# Recognition of a Chloroflexia mRNA interferase by a helical minibinder

A phenylalanine projects from a short helix of the target, an mRNA interferase from a Chloroflexia bacterium. Around it lie a second aromatic ring, a loop bearing an asparagine, and strands that mix hydrophobic side chains with serines. A 69-residue minibinder lays its helices across this surface.

Target sequence: MPRLAEPKHGEVWNVMLDPVLGHEQAGVRPALVISNDSFNRAFQTLFIIVPFTRTDRGIPSQIRLLPPEGGLSTSSLMMCEQVRSVSIVRFRRRCGEVSEDTLLRVEQVIPRLIKRRTAIG

Starting binder: EDAEEELRRIFETASSLAELLIYLNRFFERYPLSPEEMKKLVERVAKKTNSKIAKKFLKFLKKVRKEAS

Structure prediction before any mutation:
């Protein structure tokens, strides 16, 4: 029997990201789990993640993460503007976890991005 | 007690699935309910609200559960 991953808040995992429905080989990328463990236990099959990129375009909503944090071997950027949900079956391998300071930075950026979109003009 | 009203506002305010999930994540942090109670409450309010985003959420949740089973 295959064992399902048990992703937890603050962990970095390699995750299969599907750019279109049914495309399983679209890309395995590191991603930070930002859903808290209460959320994770309630749904068990659904998680909120922030994917990483290695391309540095100087975008303020993208937060740099340097090895060895998160179990990374390469400098990466956490793309807060690309926050999304993923199924438990997409998780491949745990890389590590980030510091609480890194989590706080991500958690401060994401609400600002969401509020800006819903703000009344 | 007022959790249901707050959830209704969340389902009415969110304009995308990602936004909805961020709001739900924060809601879970603030309310000390068991995982089962939380799931039951959220799904009940989503059905009652019956907005486009609530329907999208319920469909997505069903799809994810099928994929995982």
């Amino acid at each position: 029997m295959p064992r399902l991953a048990e992703p937890k808040h603050g962990e970095v995992w390699n995750v299969m990201l599907d750019p279109v429905l049914g495309h399983e080989q679209a890309g395995v990328r590191p991603a930070l789990v930002i859903s808290n463990d209460s959320f994770n236990r309630a749904f068990q099959t659904l998680f909120i993640i922030v994917p990483f990129t290695r391309t540095d375009r100087g975008i303020p909503s993208q937060i740099r993460l340097l090895p060895p944090e998160g179990g990374l071997s390469t400098s990466s950027l956490m793309m807060c503007e690309q926050v999304r949900s993923v199924s438990i079956v997409r998780f491949r391998r745990r890389c590590g976890e980030v510091s609480e300071d890194t989590l706080l930075r991500v958690e401060q950026v994401i609400p600002r991005l969401i509020k800006r979109r819903t703000a009344i003009g | 007690e007022d959790a249901e009203e707050e959830l209704r506002r969340i389902f009415e305010t969110a304009s995308s699935l990602a936004e909805l999930l961020i709001y739900l994540n924060r809601f879970f942090e603030r309310y000390p309910l068991s995982p089962e109670e939380m799931k039951k409450l959220v799904e009940r309010v989503a059905k009652k609200t019956n907005s486009k985003i609530a329907k999208k959420f319920l469909k997505f949740l069903k799809k994810v559960r099928k994929e995982a089973s």

All structures here are computed, so every effect on binding is a prediction and none is a measurement. Each candidate carries changes to the binder and is compared with the parent sequence, the best design up to that point.

## 1. Phe60Tyr

Phe60Tyr ranks better than the starting design. The ring, in the binder's fourth helix, still lies against target Leu46 and Ser85, and its new hydroxyl forms a hydrogen bond with that serine. Adding a polar partner without giving up packing probably accounts for the gain. The change is carried forward.

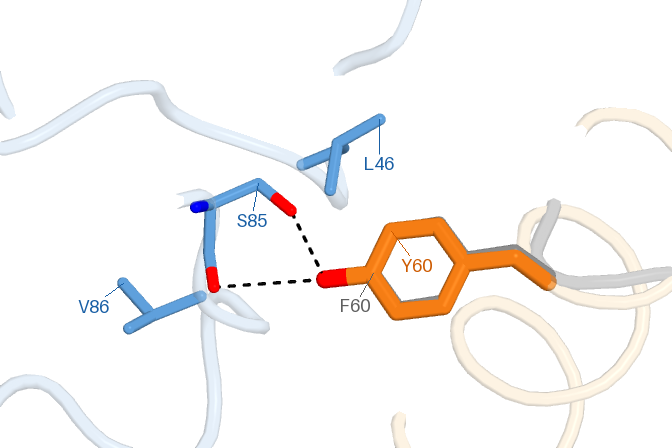
Phe60Tyr beside target Leu46, Ser85 and Val86, with the old side chain gray, the new one orange and the target's residues blue. In every panel, a dashed line is a polar contact in that particular model; the text counts only contacts that most of the models share.

## 2. Val64Ala

Val64Ala scores below the parent sequence. One helical turn from Tyr60, the valine spans target Thr45, Leu46 and Ser87, whereas alanine reaches only Leu46. In this setting the lost coverage seems costly, and valine stays.

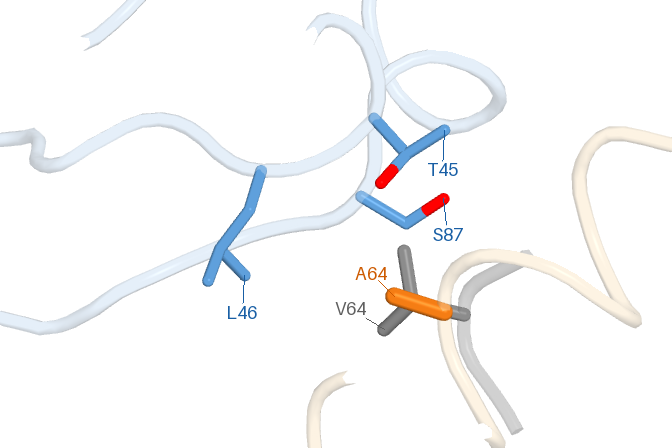
Val64Ala with target Thr45, Leu46 and Ser87.

## 3. Ser15Gly

Ser15Gly leaves the ranking essentially unchanged. Neither residue makes lasting contact with the target from this binder loop, and serine is retained.

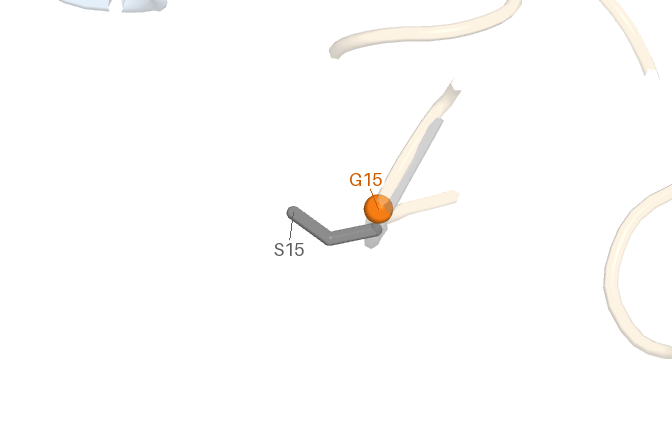
Ser15Gly, with no target residue near enough to draw.

## 4. Ile22Met + Val64Ala + Arg65Ala

The combination Ile22Met + Val64Ala + Arg65Ala ranks worse and is dropped. In the binder's second helix, Met22 still meets target Ile110 and Ile114 but exchanges Ile48 for Ile34. Ala64 loses target Ser87, and Ala65 gives up the arginine's faint contact with target Phe43. Val64Ala is already unfavorable alone in this parent sequence, so the other changes need not be harmful.

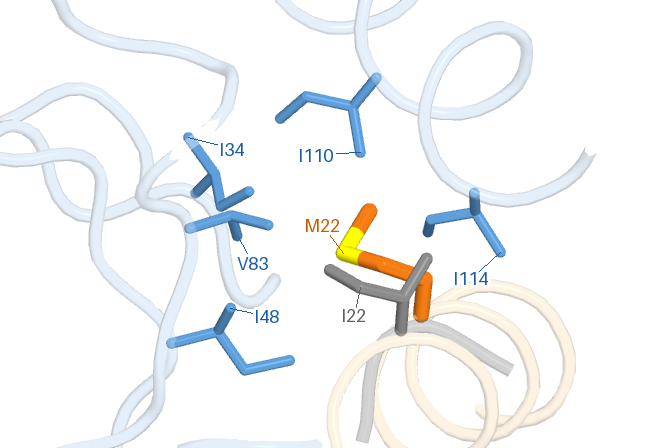
Ile22Met among target Ile34, Ile48, Val83, Ile110 and Ile114.

## 5. Ser34Asn

With Ser34Asn, the candidate scores level with the parent sequence and is not adopted. Both small polar residues stay clear of the target, in the loop preceding the binder's third helix.

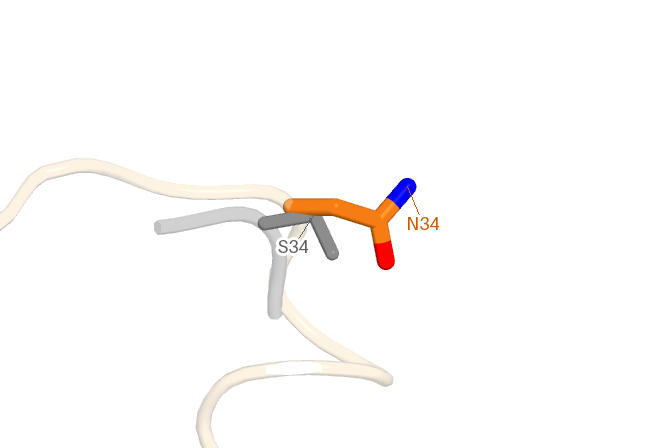
Ser34Asn, with no target residue within drawing range.

## 6. Glu19Ala

Glu19Ala ranks about the same. The glutamate, in the second helix, rests on target Ile114 and hydrogen-bonds to Thr118, while alanine merely grazes Ile114. The bond evidently adds little, perhaps because water can satisfy both partners equally well. Glutamate remains.

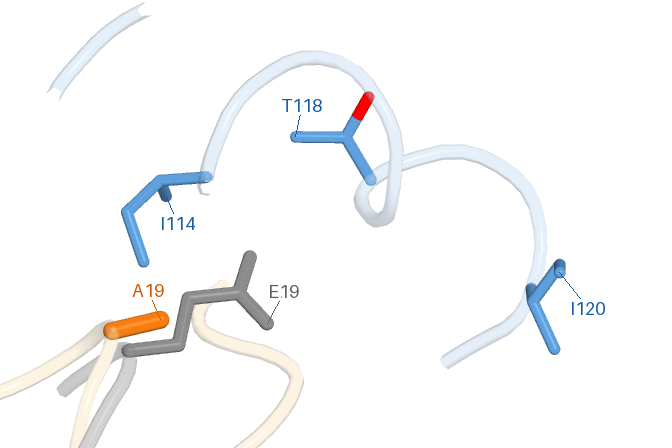
Glu19Ala near target Ile114, Thr118 and Ile120.

## 7. Glu19Asp + Phe28Lys + Val64Ile

Glu19Asp + Phe28Lys + Val64Ile scores far below the parent sequence and is discarded. The binder adopts a different pose, with Lys28 on target Met1, Ile64 on target Pro2 and Arg92, and Asp19 just brushing target Thr45.

Previously, Phe28 nestled against target Ser38, Phe39, Ala42 and Phe43. A charged lysine is a poor substitute in such an aromatic cluster, which makes it the likeliest cause, although no candidate tests it alone.

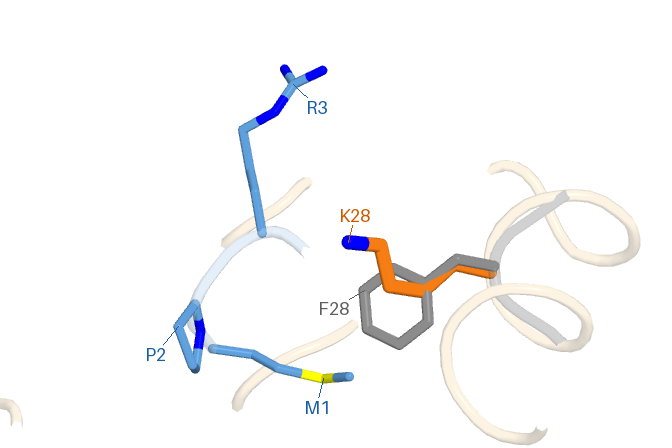
Phe28Lys near target Met1, Pro2 and Arg3, with the old binder laid onto the new pose.

## 8. Glu19Leu + Ile22Leu + Asn25Ser

Glu19Leu + Ile22Leu + Asn25Ser ranks far worse and is rejected. The model cannot place this binder reliably, so only the old contacts offer clues. Ile22 fits against target Ile48, Ile110 and Ile114. Asn25 lies on target Ser35 and Ile48 and hydrogen-bonds to Asn36, with both backbones taking part. A shorter serine could weaken that network, and leucine branches differently from isoleucine, but their effects cannot be separated from each other or from that of Leu19.

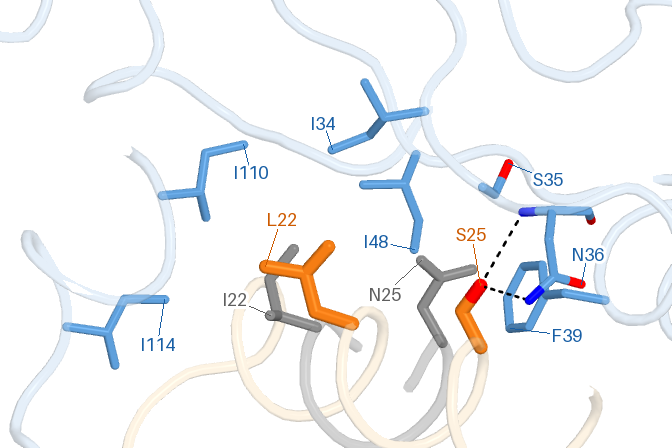
Asn25Ser and Ile22Leu with target Ser35, Asn36, Ile48, Ile110 and Ile114.

## 9. Leu21Asp

Leu21Asp alone scores far below the parent sequence, and no dependable binding arrangement emerges. The leucine, in the second helix, sits against target Phe39 and Ile48. Aspartate would have to shed water there with no compensating charge, a plausible reason for the loss. Leucine is kept.

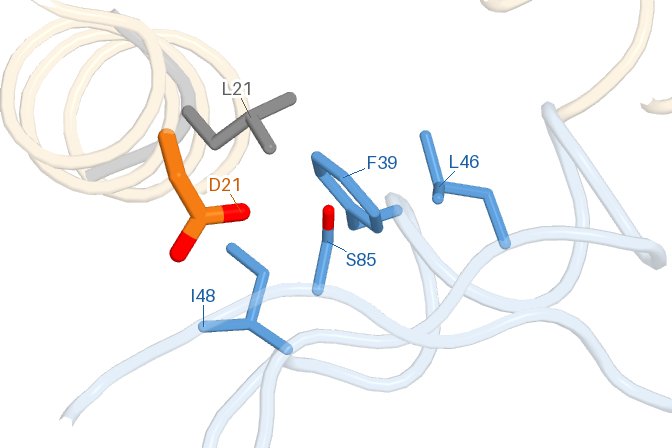
Leu21Asp beside target Phe39, Leu46, Ile48 and Ser85, with the variant laid onto the earlier design's pose.

## 10. Val42Leu

Val42Leu ranks better and joins the parent sequence. Both side chains only graze target Phe43 from the third helix, so direct contact does not explain the result. The larger residue may adjust how the binder's helices sit. Binder Leu21 shifts from target Phe39 toward Ser85, binder Leu24 picks up Phe39, and binder Pro35 reaches target Gln44. Meanwhile, binder Tyr23 and Glu29 lose target Ile114 and Asn36, respectively.

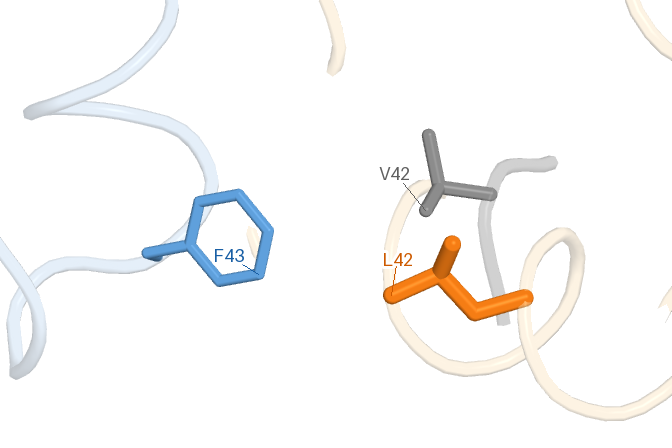
Val42Leu next to target Phe43.

## 11. Leu33Met + Lys39Met + Val64Ala

Leu33Met + Lys39Met + Val64Ala scores above the parent sequence, and all three changes are carried forward. Met33, like the leucine, only skims target Ala42, and position 39 stays off the target. Ala64 keeps target Ser87 but releases Thr45 and Leu46.

Elsewhere, binder Arg65 settles on target Thr45, Glu29 on target Asn36, and Pro35 on target Ala42, while Leu24, Asn25 and Phe28 each give up some contact. These shifts single out no cause. Val64Ala, unfavorable earlier, may suit the altered surroundings or simply be outweighed by the methionines.

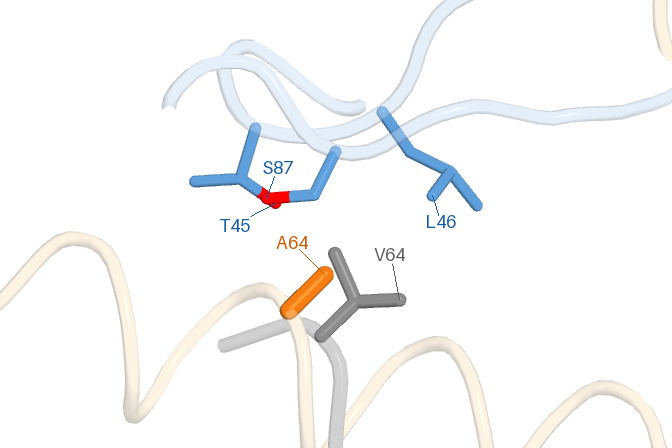
Val64Ala alongside target Thr45, Leu46 and Ser87.

## 12. Phe57Ser + Tyr60Phe + Ala68Leu

For Phe57Ser + Tyr60Phe + Ala68Leu, all in the fourth helix, the ranking is far worse, and the parent sequence stands. Ser57 abandons the phenylalanine's contacts with target Phe43 and Leu46. Leu68 extends beyond target Thr45 to Leu4 and Ile88, while binder Leu42 and Arg65 lose their contacts. Tyr60 no longer holds the target consistently in this parent sequence, nor does Phe60. Losing the ring at 57 is a reasonable suspect, but the added bulk at 68 could also matter.

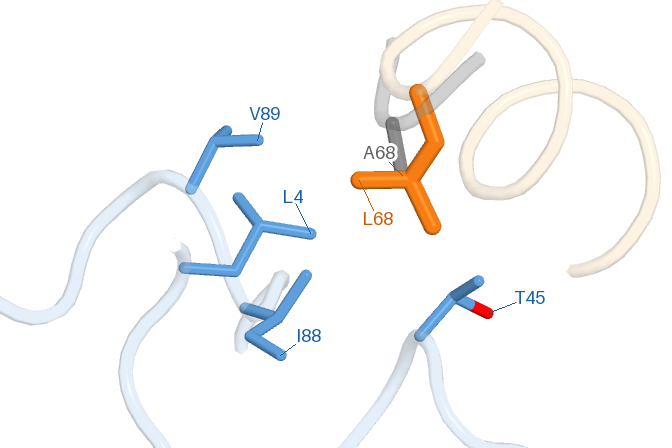
Ala68Leu with target Leu4, Thr45, Ile88 and Val89.

## 13. Glu19Val + Asn25Tyr + Leu42Met

Glu19Val + Asn25Tyr + Leu42Met ranks far worse, gives no trustworthy pose and is set aside. The replaced residues touch target Ile114, Asn36 and Phe43, respectively. Tyrosine is probably too large to reproduce the close hydrogen bonding of Asn25, though its companions may share responsibility.

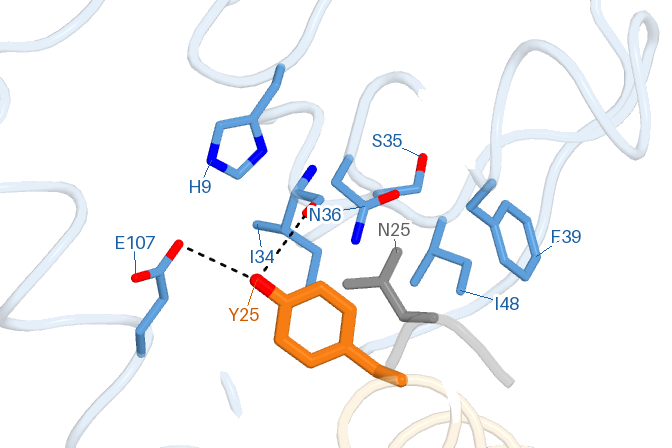
Asn25Tyr among target Ile34, Ser35, Asn36, Phe39 and Ile48.

## 14. Asn25Ser + Glu29Arg + Glu67Ile

The candidate with Asn25Ser + Glu29Arg + Glu67Ile scores far below the parent sequence and goes no further. Ser25 still hydrogen-bonds to target Asn36, but loses the bond to that residue's backbone and the packing on target Ser35 and Ile48. Arg29 keeps contact with Asn36 despite reversing the charge. Near the binder's C-terminus, Ile67 retains target Val89 but cannot make the glutamate's hydrogen bond to Ser87. Each replacement of Asn25 accompanies a large decline, which suggests a specific fit, although none is made in isolation.

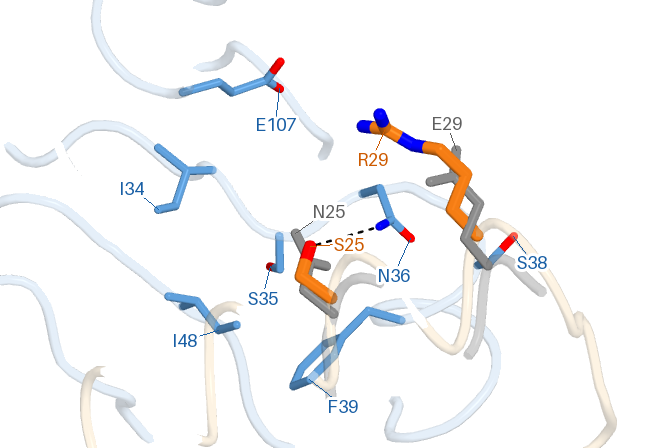
Asn25Ser and Glu29Arg around target Ser35, Asn36, Ser38, Phe39 and Ile48.

## 15. Phe57His

Phe57His scores on a par with the parent sequence, which is retained. Histidine loses target Leu46 but keeps a flat ring against Phe43. Set beside the serine-containing candidate, this hints that covering Phe43 matters more than being strongly hydrophobic.

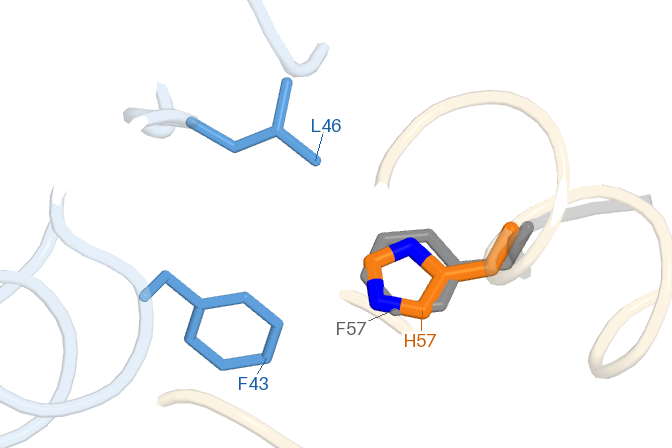
Phe57His with target Phe43 and Leu46.

## 16. Pro32Ala

Pro32Ala makes no appreciable difference to the ranking. Either residue only brushes target Ser38, and the binder loop apparently manages without proline's rigidity. The change is not kept.

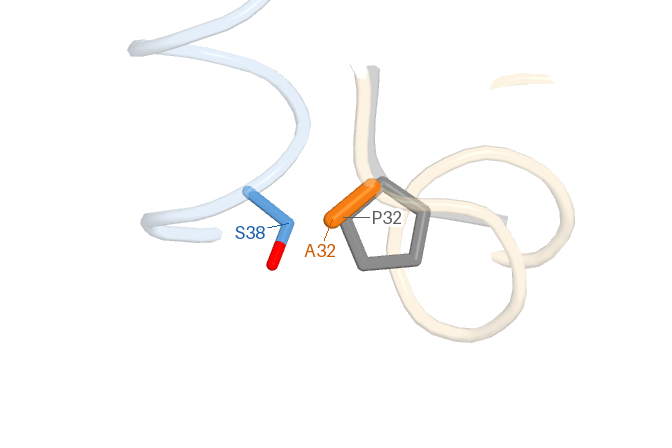
Pro32Ala near target Ser38.

## 17. Met38Ser

Met38Ser ranks about even and is not adopted. The methionine, in the third helix, covers target Ala42 and Phe43. Serine loses Phe43 but stays against Ala42 and hydrogen-bonds to its backbone. Binder Leu24 and Phe28 also gain contact with target Phe39, so gains and losses may cancel.

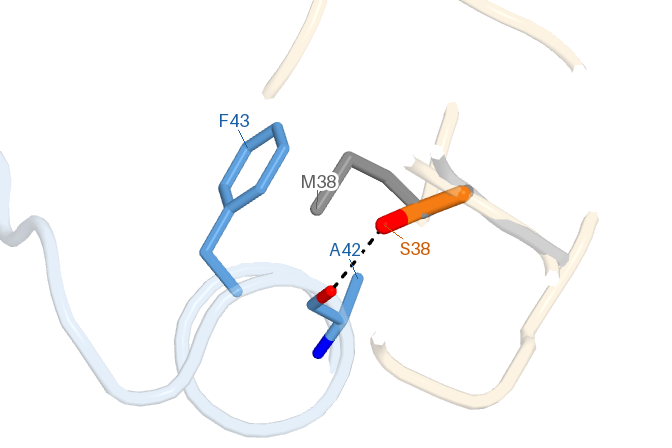
Met38Ser beside target Ala42 and Phe43.

## 18. Ser34Asn

Ser34Asn, now in a later parent sequence, again scores neither above nor below it. Both residues make only glancing contact with target Ala42, and binder Glu29 and Pro35 lose some packing without evident cost. Serine stays.

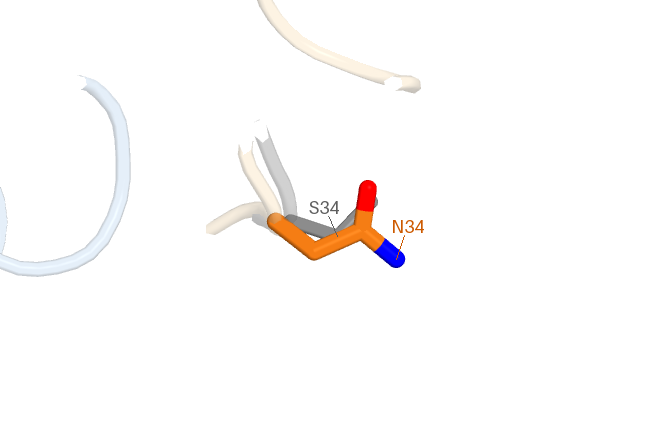
Ser34Asn, with no target residue close enough to be shown.

## The resulting design

The best design is candidate 11, which carries Leu33Met + Lys39Met + Val42Leu + Phe60Tyr + Val64Ala. It ranks far better than the start, and its interface is predicted with confidence.

Final binder: EDAEEELRRIFETASSLAELLIYLNRFFERYPMSPEEMMKLLERVAKKTNSKIAKKFLKYLKKARKEAS

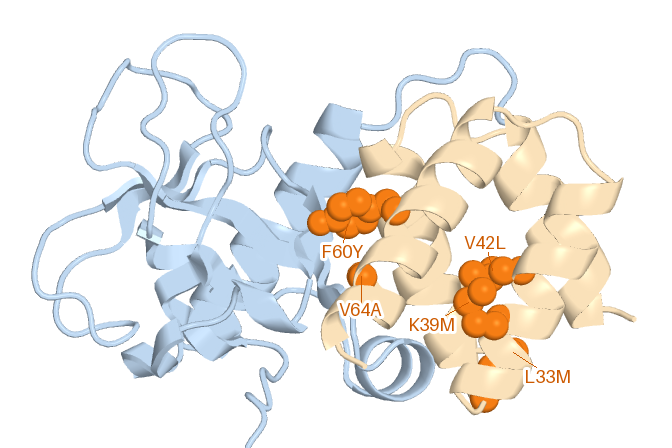
The whole final complex, with the target pale blue, the binder pale orange and the side chains that differ from the start as orange spheres.

## What this target asks of a binder

The predictions favor a largely hydrophobic face with a precise polar anchor. Binder Leu21 and Ile22 cover target Ile48, Ile110 and Ile114, while Asn25 supplies a compact amide for hydrogen bonding to target Asn36. Binder Phe28, Met38, Leu42, Phe57 and Leu61 surround target Phe43. Leucine is favored over valine at 42, and histidine at 57 or serine at 38 is tolerated.

Along the target's strands, the models favor tyrosine at binder position 60, although its hydrogen bond does not persist. The best design also keeps Glu67 bonded to target Ser87 and a small Ala68 on target Thr45. The choice between valine and alanine at 64 depends on context, and binder positions 15, 19, 32 and 34 accept the single changes tried.

The clearest thing to avoid is a negative charge at binder position 21. On the weaker evidence of combined changes, the predictions also disfavor replacing Asn25, putting a charge in place of Phe28, or removing the ring at 57.